Mutating a nanobody against anaerobic ribonucleoside-triphosphate reductase-activating protein

Target, anaerobic ribonucleoside-triphosphate reductase-activating protein: MKVMNIIHDSVVDGEGLRTVVFFAGCPHRCFGCHNPKSWNICNGTEMTVEEIVKEIASNPLTDVTFSGGDPFFQAAEVKQVARAVKDLKKNLWMYTGYTLEEIQSSQNNDMIELLHYGDVLVDGRFEIEKKDLTLPFRGSSNQRIIRLKE

Starting nanobody, numbered sequentially along the chain: EVQLVESGGGLVKPGGSLRLSCAASGFSVSTYNMAWFRQAPGKEREFVSAILINGYINYARSVKGRFTISRDNAKNSLYLQMNSLRAEDTAVYYCAAFQKILGISVTLKEAYWGQGTLVTVSS

A model of the two together, with the target as the first chain:
Amino acid sequence: MKVMNIIHDSVVDGEGLRTVVFFAGCPHRCFGCHNPKSWNICNGTEMTVEEIVKEIASNPLTDVTFSGGDPFFQAAEVKQVARAVKDLKKNLWMYTGYTLEEIQSSQNNDMIELLHYGDVLVDGRFEIEKKDLTLPFRGSSNQRIIRLKE
Amino acid sequence: EVQLVESGGGLVKPGGSLRLSCAASGFSVSTYNMAWFRQAPGKEREFVSAILINGYINYARSVKGRFTISRDNAKNSLYLQMNSLRAEDTAVYYCAAFQKILGISVTLKEAYWGQGTLVTVSS
Repeated sequence: MKVMNIIHDSVVDGEGLRTVVFFAGCPHRCFGCHNPKSWNICNGTEMTVEEIVKEIASNPLTDVTFSGGDPFFQAAEVKQVARAVKDLKKNLWMYTGYTLEEIQSSQNNDMIELLHYGDVLVDGRFEIEKKDLTLPFRGSSNQRIIRLKE
Repeated sequence: EVQLVESGGGLVKPGGSLRLSCAASGFSVSTYNMAWFRQAPGKEREFVSAILINGYINYARSVKGRFTISRDNAKNSLYLQMNSLRAEDTAVYYCAAFQKILGISVTLKEAYWGQGTLVTVSS
């Protein structure tokens, strides 16, 4: 699968200290996007599930966030990383430009399976007319922090 | 020159309270994301709490509800109020400062660190 970057020790990409996987590929092409290079999946580096999981496991102090372009763009492969994150007993946050409702109604089994592994979903497209830099973990007021598990 | 100096550590009984201070010089605490980390003997450094430039506050699950992070821009200082202390809170506590990289995560490898203050929770 194609990955833009992996960053350790983030305190800005979810609750707690996080290892963040920035996946390549995004179909949303939001106006004012902060990472337009991630729209093109060819800008990512090829990484195996094993390589990504090894990097995640190398940090015993972090939980995990999936971000970048849109992790759901590569759901068939990304869901395998998500399964491994849960096998490591790590909390999983996922950022997406889809809404929860779009994913649930998509009839895409890979997206539904990926969603099932998440603890928290930050959903919704960045909308520049609703930009609000005071929001925690979000760029615009239409985006939601959804707790998928209690 | 950028400096962070922690103080307020000491010996306290379980259930007690301490307030840690971190005095900053060479920059304004209002222009940095600020954090507390701790390191127990024989363990790796772990996240405690952060207060971001935009005022958002992040806590580790193990301290949420017991610890309160705050910042005083006039005194250029960061604080950690620690209540209901437990033996597992025994550690050297470190103050850290790091700037937001535009639009993306910040790595703590580029952070400024203080020297630490020891907190011992023991009966």

All structures and binding outcomes here are computational estimates, and none has been measured.

1. What does Leu108Tyr, in the binder's CDR3 loop, do to the starting design? Prediction: computed binding goes down. A branched aliphatic side chain becomes a larger aromatic one, but neither version docks reliably, so contacts cannot explain the loss.

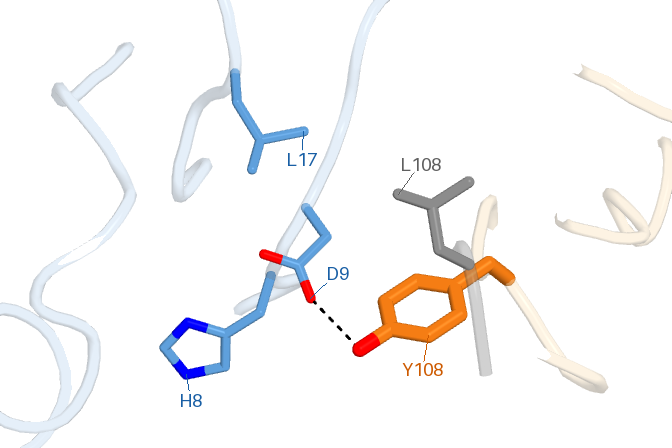
Leu108Tyr near target His8, Asp9 and Leu17, with the old side chain gray, the new one orange and target residues blue. Throughout, dashed lines are the polar contacts of just the one model drawn; the text goes by what most predictions agree on, which may be fewer bonds.

2. How does the starting design respond to Asn58Tyr in CDR2? Prediction: the mutation is expected to weaken binding. It trades a small amide for a bulky ring, and the binder's placement remains uncertain.

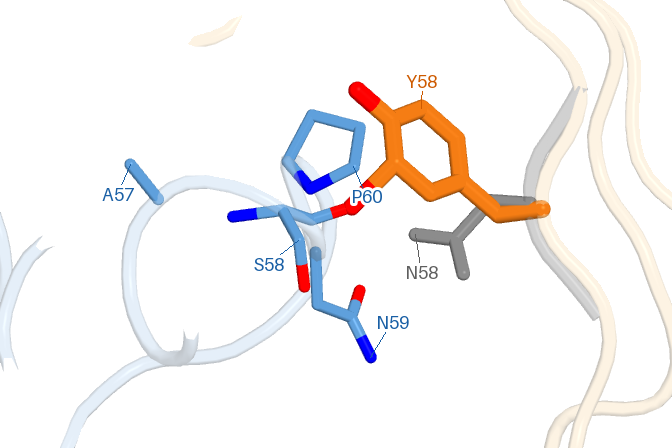
Asn58Tyr with target Ala57, Ser58, Asn59 and Pro60.

3. What about Asn58Leu? Prediction: it underperforms the starting design in silico. Leucine is close to asparagine in size, but its side chain cannot hydrogen bond. Polarity may therefore matter, though there is no dependable complex to check.

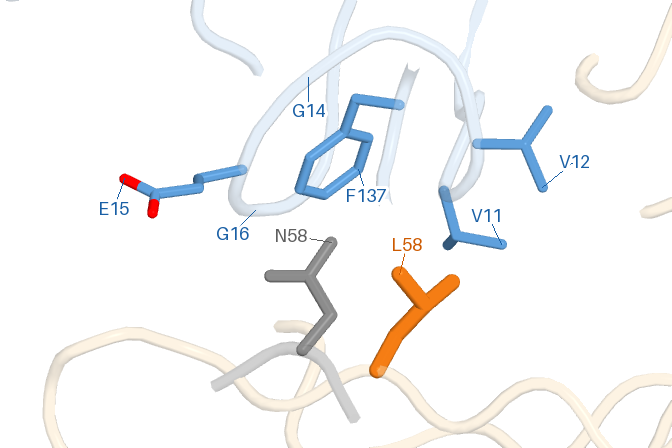
Asn58Leu with target Val11, Val12, Gly14, Glu15, Gly16 and Phe137.

4. How does Asn58Asp compare with the starting design? Prediction: modelled affinity is lower. Aspartate keeps the shape but replaces the amide's hydrogen bond donor with a negatively charged group. The docking is again too uncertain to interpret.

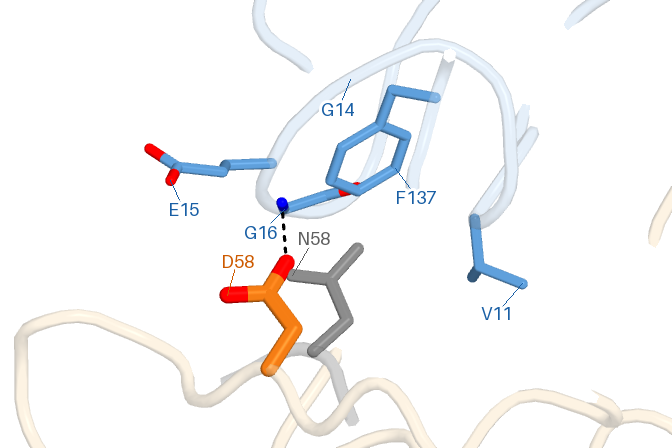
Asn58Asp with target Val11, Gly14, Glu15, Gly16 and Phe137.

5. What follows from Leu52Phe+Asn54Asp+Thr107Val? Prediction: computed binding is reduced. CDR2 gains a ring and a charge, while CDR3 loses a hydroxyl. With no reliable pose and the mutations made together, none can be singled out.

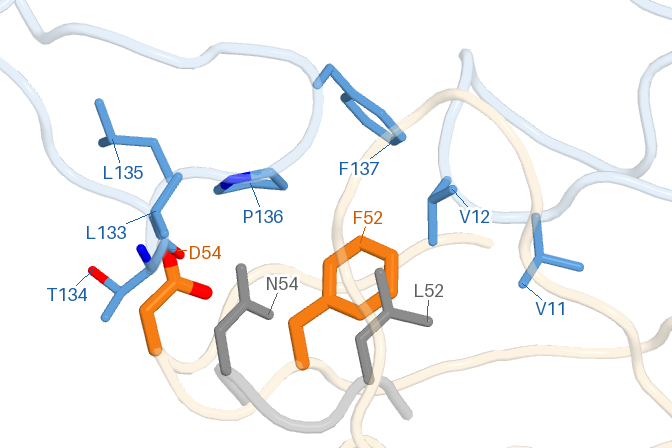
Leu52Phe and Asn54Asp with target Val11, Val12 and Leu133 through Phe137.

6. What is the effect of Asn58Phe? Prediction: expected affinity is lower than the starting design's. An aromatic ring at this CDR2 position fares poorly with or without tyrosine's hydroxyl, and no trustworthy contacts show why.

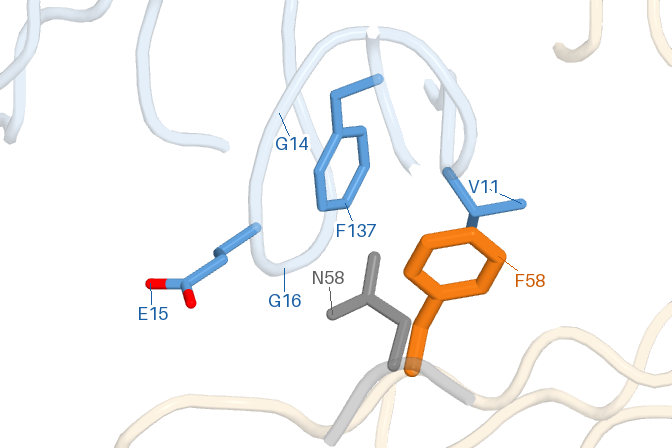
Asn58Phe with target Val11, Gly14, Glu15, Gly16 and Phe137.

7. How does the neighbouring CDR2 mutation Tyr59Asn fare? Prediction: computed binding is essentially unchanged. Exchanging the ring for a small amide leaves the docking unresolved, and the starting design remains the best design so far.

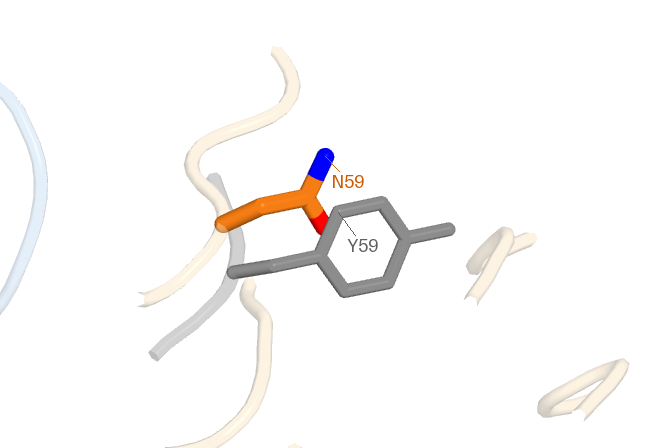
Tyr59Asn, with no target residue close enough to be drawn.

8. What happens with Tyr56Phe in CDR2? Prediction: computed binding goes up sharply, and the mutation is carried forward. Removing the hydroxyl takes the binder from an uncertain placement to a well-defined one, with Phe56 resting against Pro136 and Phe137 in a target loop. Proline and phenylalanine offer nonpolar ring faces, which plausibly suit an aromatic partner.

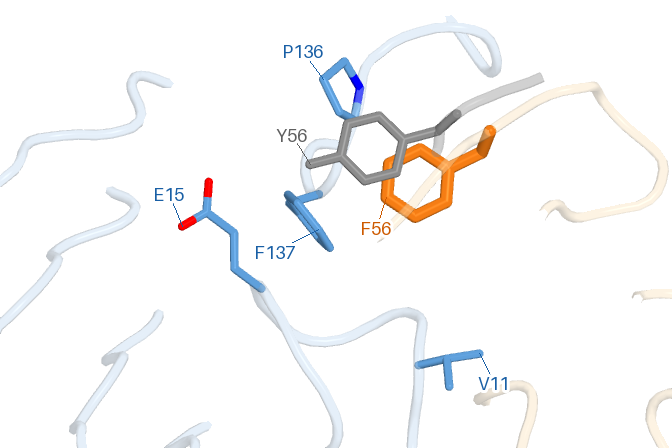
Tyr56Phe with target Val11, Glu15, Pro136 and Phe137.

9. What does Asn58Tyr do in the Phe56 design? Prediction: modelled affinity is far lower. Binder Asn58 hydrogen bonds to the backbone of target Val11, Gly14 and Gly16 and lies against Glu15 and Gly16. With tyrosine there, the defined pose is lost. This target loop seems to favor a compact, neutral amide, which would also fit the earlier losses with leucine, aspartate and phenylalanine.

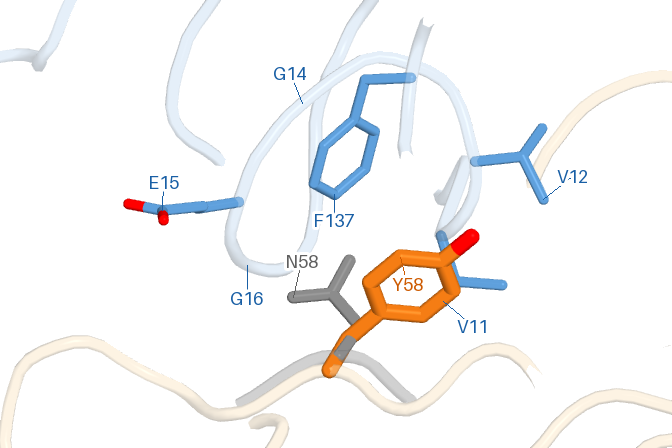
Asn58Tyr with target Val11, Val12, Gly14, Glu15, Gly16 and Phe137.

10. How does Phe56Glu+Asn58Tyr+Phe98Val compare with the best design so far? Prediction: it underperforms by a wide margin in silico and no longer docks reliably. A carboxylate replaces the ring that met target Pro136 and Phe137, probably a poor match for that nonpolar patch. CDR3's Phe98 has no persistent contact to lose. Since Asn58Tyr causes a large drop alone, the cost of the other mutations is unknown.

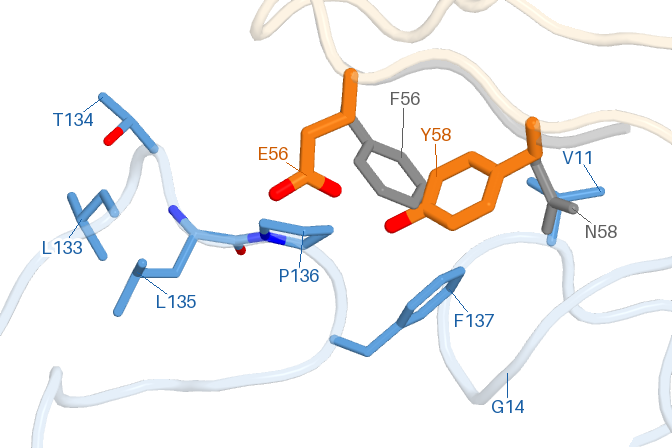
Asn58Tyr and Phe56Glu with target Val11, Gly14 and Leu133 through Phe137.

11. What comes of Asn54Asp+Asn58Tyr+Ile101Glu? Prediction: computed binding falls steeply, and the placement becomes uncertain. In the Phe56 design, neither Asn54 in CDR2 nor Ile101 in CDR3 touches the target consistently. Losing the Asn58 hydrogen bonds could be explanation enough, and the added negative charges do not make up for it.

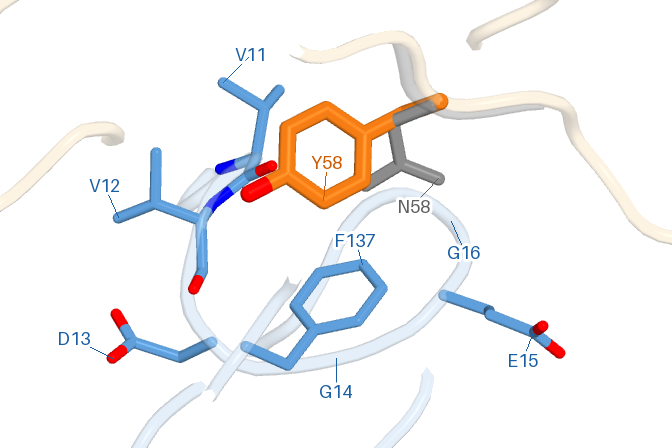
Asn58Tyr with target Val11 through Gly16 and Phe137.

12. What is the result of Phe56Tyr+Asn58Asp+Ile104Arg? Prediction: the set is expected to weaken binding greatly, and it yields no dependable pose. Binder position 56 regains its hydroxyl, position 58 loses its side-chain donor to the target backbone, and CDR3's Ile104, which lay against target Phe22, becomes long and charged. Any of these could contribute.

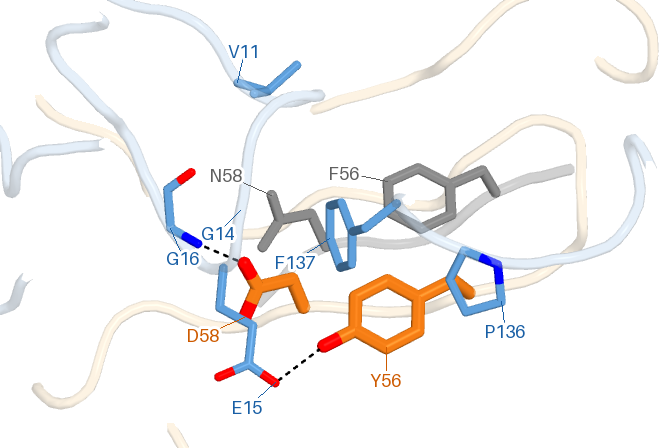
Asn58Asp and Phe56Tyr with target Val11, Gly14, Glu15, Gly16, Pro136 and Phe137.

13. How does the Phe56 design take Asn58Leu+Val106Thr+Leu108Arg? Prediction: modelled binding is much reduced, with no settled docking. Leucine cannot reproduce the side-chain hydrogen bonds of Asn58. In CDR3, more polar residues replace Val106, which grazed target Asp9 and Val11, and Leu108, which leaned on Asp9. Their separate effects cannot be told apart.

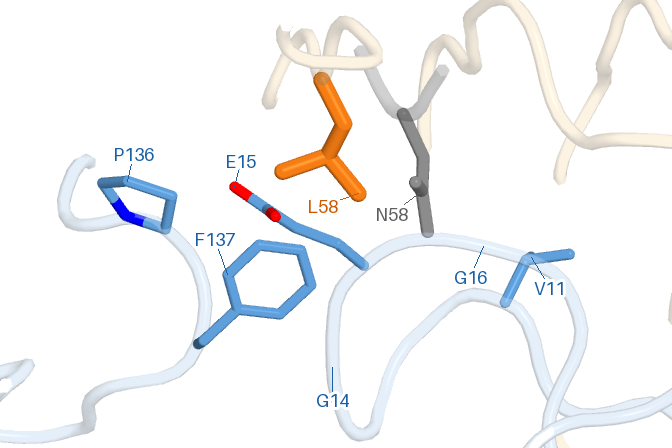
Asn58Leu with target Val11, Gly14, Glu15, Gly16, Pro136 and Phe137.

14. What does Asn58Val+Tyr59Asn+Thr107Asn do? Prediction: computed affinity is far lower, and the pose becomes unreliable. Binder Tyr59 only brushed target Glu15 and Gly16, and Thr107 made no lasting contact. Putting nonpolar valine in place of the hydrogen-bonding Asn58 is thus the likeliest cause, though this round does not isolate it.

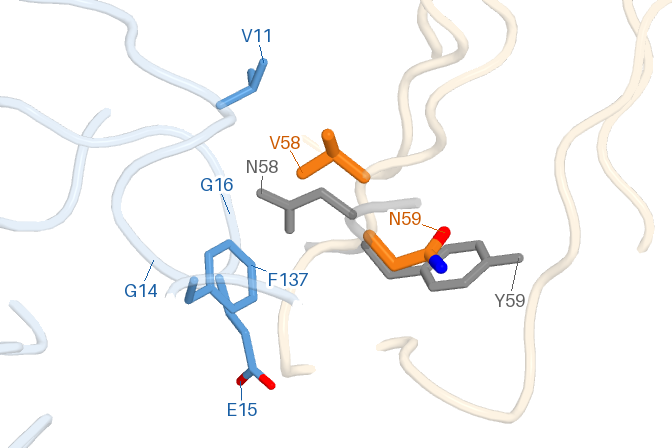
Asn58Val and Tyr59Asn with target Val11, Gly14, Glu15, Gly16 and Phe137.

15. And Asn58Glu+Ser105Lys+Val106Gln? Prediction: it strongly underperforms the Phe56 design in silico and finds no clear placement. Glutamate is longer than asparagine and would bring negative charge toward target Glu15. The CDR3 mutations lengthen side chains that made only glancing contact, Ser105 with target Ile7 and Ser10, and Val106 with target Asp9 and Val11. The blame may be shared.

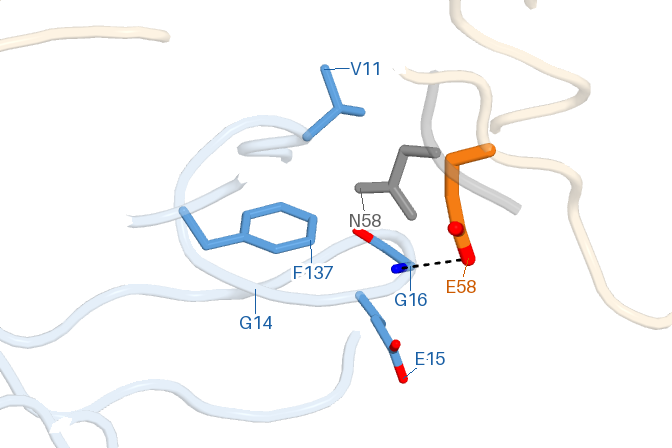
Asn58Glu with target Val11, Gly14, Glu15, Gly16 and Phe137.

16. What is the result of Phe56Tyr+Ile104Arg+Ala111Leu? Prediction: computed binding is greatly improved, and all three mutations are carried forward. The binder shifts on the target. Its Tyr56 keeps the ring contact with target Pro136 and Phe137, also lies against Glu15, and hydrogen bonds to Glu15 and Arg147, as a phenylalanine side chain cannot. In CDR3, Leu111 reaches target Val11, where alanine had no regular contact, while Arg104 gives up isoleucine's contact with target Phe22 and merely skims Val12.

Elsewhere, binder Leu52 gains target Pro136 and Phe137, and binder Asn54 gains Pro136. Framework residues Phe37, Glu44 and Phe47 lose their contacts with target Leu17, Pro60 and Val11, respectively. Round 12 shares Phe56Tyr+Ile104Arg, so the contrast points to keeping Asn58, adding Leu111 or both, without crediting a single mutation.

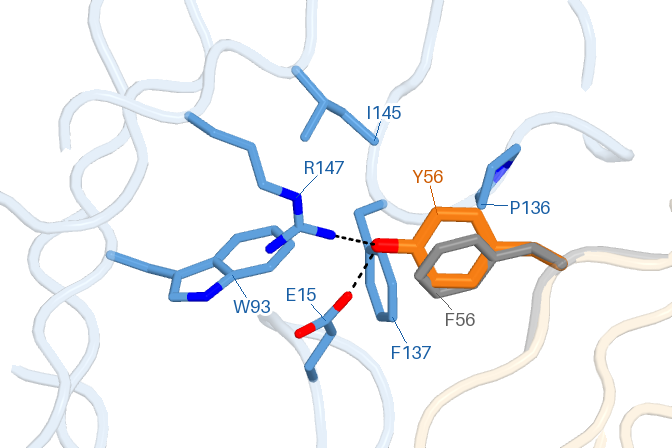
Phe56Tyr with target Glu15, Trp93, Pro136, Phe137, Ile145 and Arg147.

17. How does Asn54Leu+Asn58Asp+Gly103Leu affect the best design so far? Prediction: modelled binding is reduced. Binder position 54 trades target Pro136 for Thr134. In CDR3, Leu103 settles against target His34, where glycine only grazed His34 and Asn35, and Lys100 picks up target Val12. Binder Asp58 retains the hydrogen bond to the target's Gly16 backbone and the contact with Glu15, but now sets one negative charge beside another. That repulsion may outweigh the added packing, although the other mutations could also cost something.

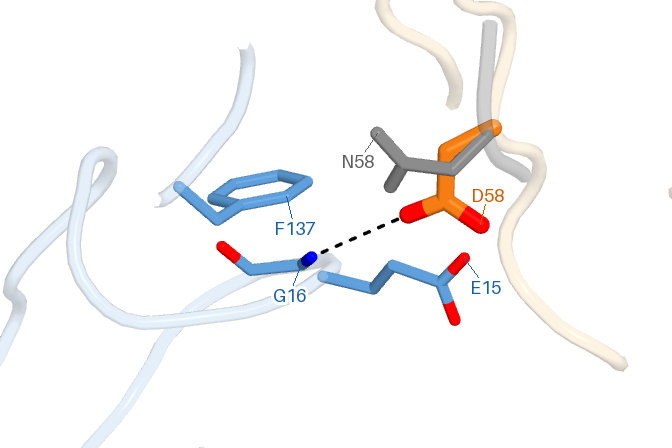
Asn58Asp with target Glu15, Gly16 and Phe137.

18. What happens with Val106Asn in CDR3? Prediction: the mutation is expected to weaken binding severely. Binder Val106 forms a backbone-to-backbone hydrogen bond with target Val11 and nestles against Val11 and Val12, whereas Asn106 holds no steady contact. The pose shifts, pulling binder Leu52 off target Pro136 and Phe137, and Asn54 off Pro136. Binder Phe47 now meets target Val11 and Leu17, and Asn58 bonds to the Val11 backbone, but these gains do not compensate. A nonpolar, beta-branched residue probably both suits the target's valines and holds CDR3 extended for backbone pairing.

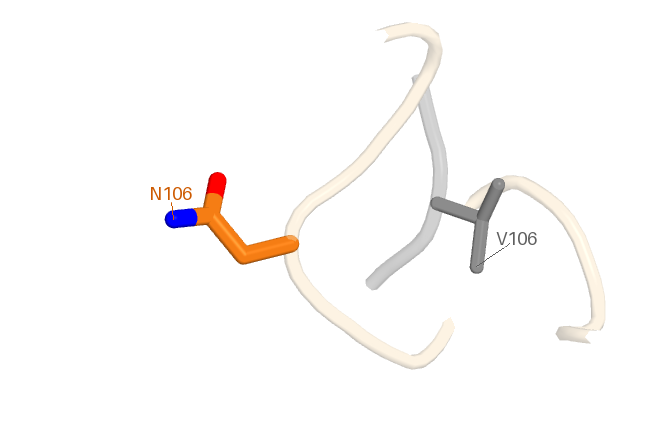
Val106Asn, with no target residue close enough to be drawn.

The best design overall comes from round 16 and far outperforms the start in silico. Because position 56 returns to tyrosine, its net change is Ile104Arg+Ala111Leu.

Final nanobody: EVQLVESGGGLVKPGGSLRLSCAASGFSVSTYNMAWFRQAPGKEREFVSAILINGYINYARSVKGRFTISRDNAKNSLYLQMNSLRAEDTAVYYCAAFQKILGRSVTLKELYWGQGTLVTVSS

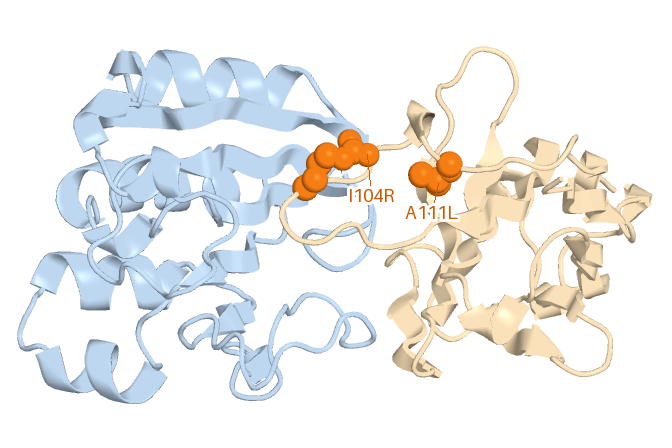
The final complex, with the target pale blue, the binder pale orange and the side chains that differ from the start as orange spheres.

The predictions favor a CDR3 that pairs its backbone with the target's, binder Val106 with target Val11 and binder Leu108 with target Asp9. Nonpolar binder side chains at Phe98, Val106 and Leu111 cover the patch formed by target Val11 and Val12. Other modelled contacts are untested by mutation: binder Lys100 hydrogen bonds to the backbone of target Leu135 and Arg138, binder Leu102 meets target His34, Lys131 and Leu133, and framework Arg61 forms a salt bridge with target Asp63.

In CDR2, the predictions favor an aromatic ring at position 56, supported by Leu52, against target Pro136 and Phe137. Phenylalanine does better in the starting background, while in the final pose tyrosine finds polar partners in target Glu15 and Arg147. Binder position 58 is best left as a small, neutral asparagine facing the backbone at target Gly16, since every design that replaces it underperforms in silico. The changes to avoid are aromatic, aliphatic or acidic residues at binder position 58, asparagine in place of Val106 and, on weaker evidence, tyrosine in place of Leu108.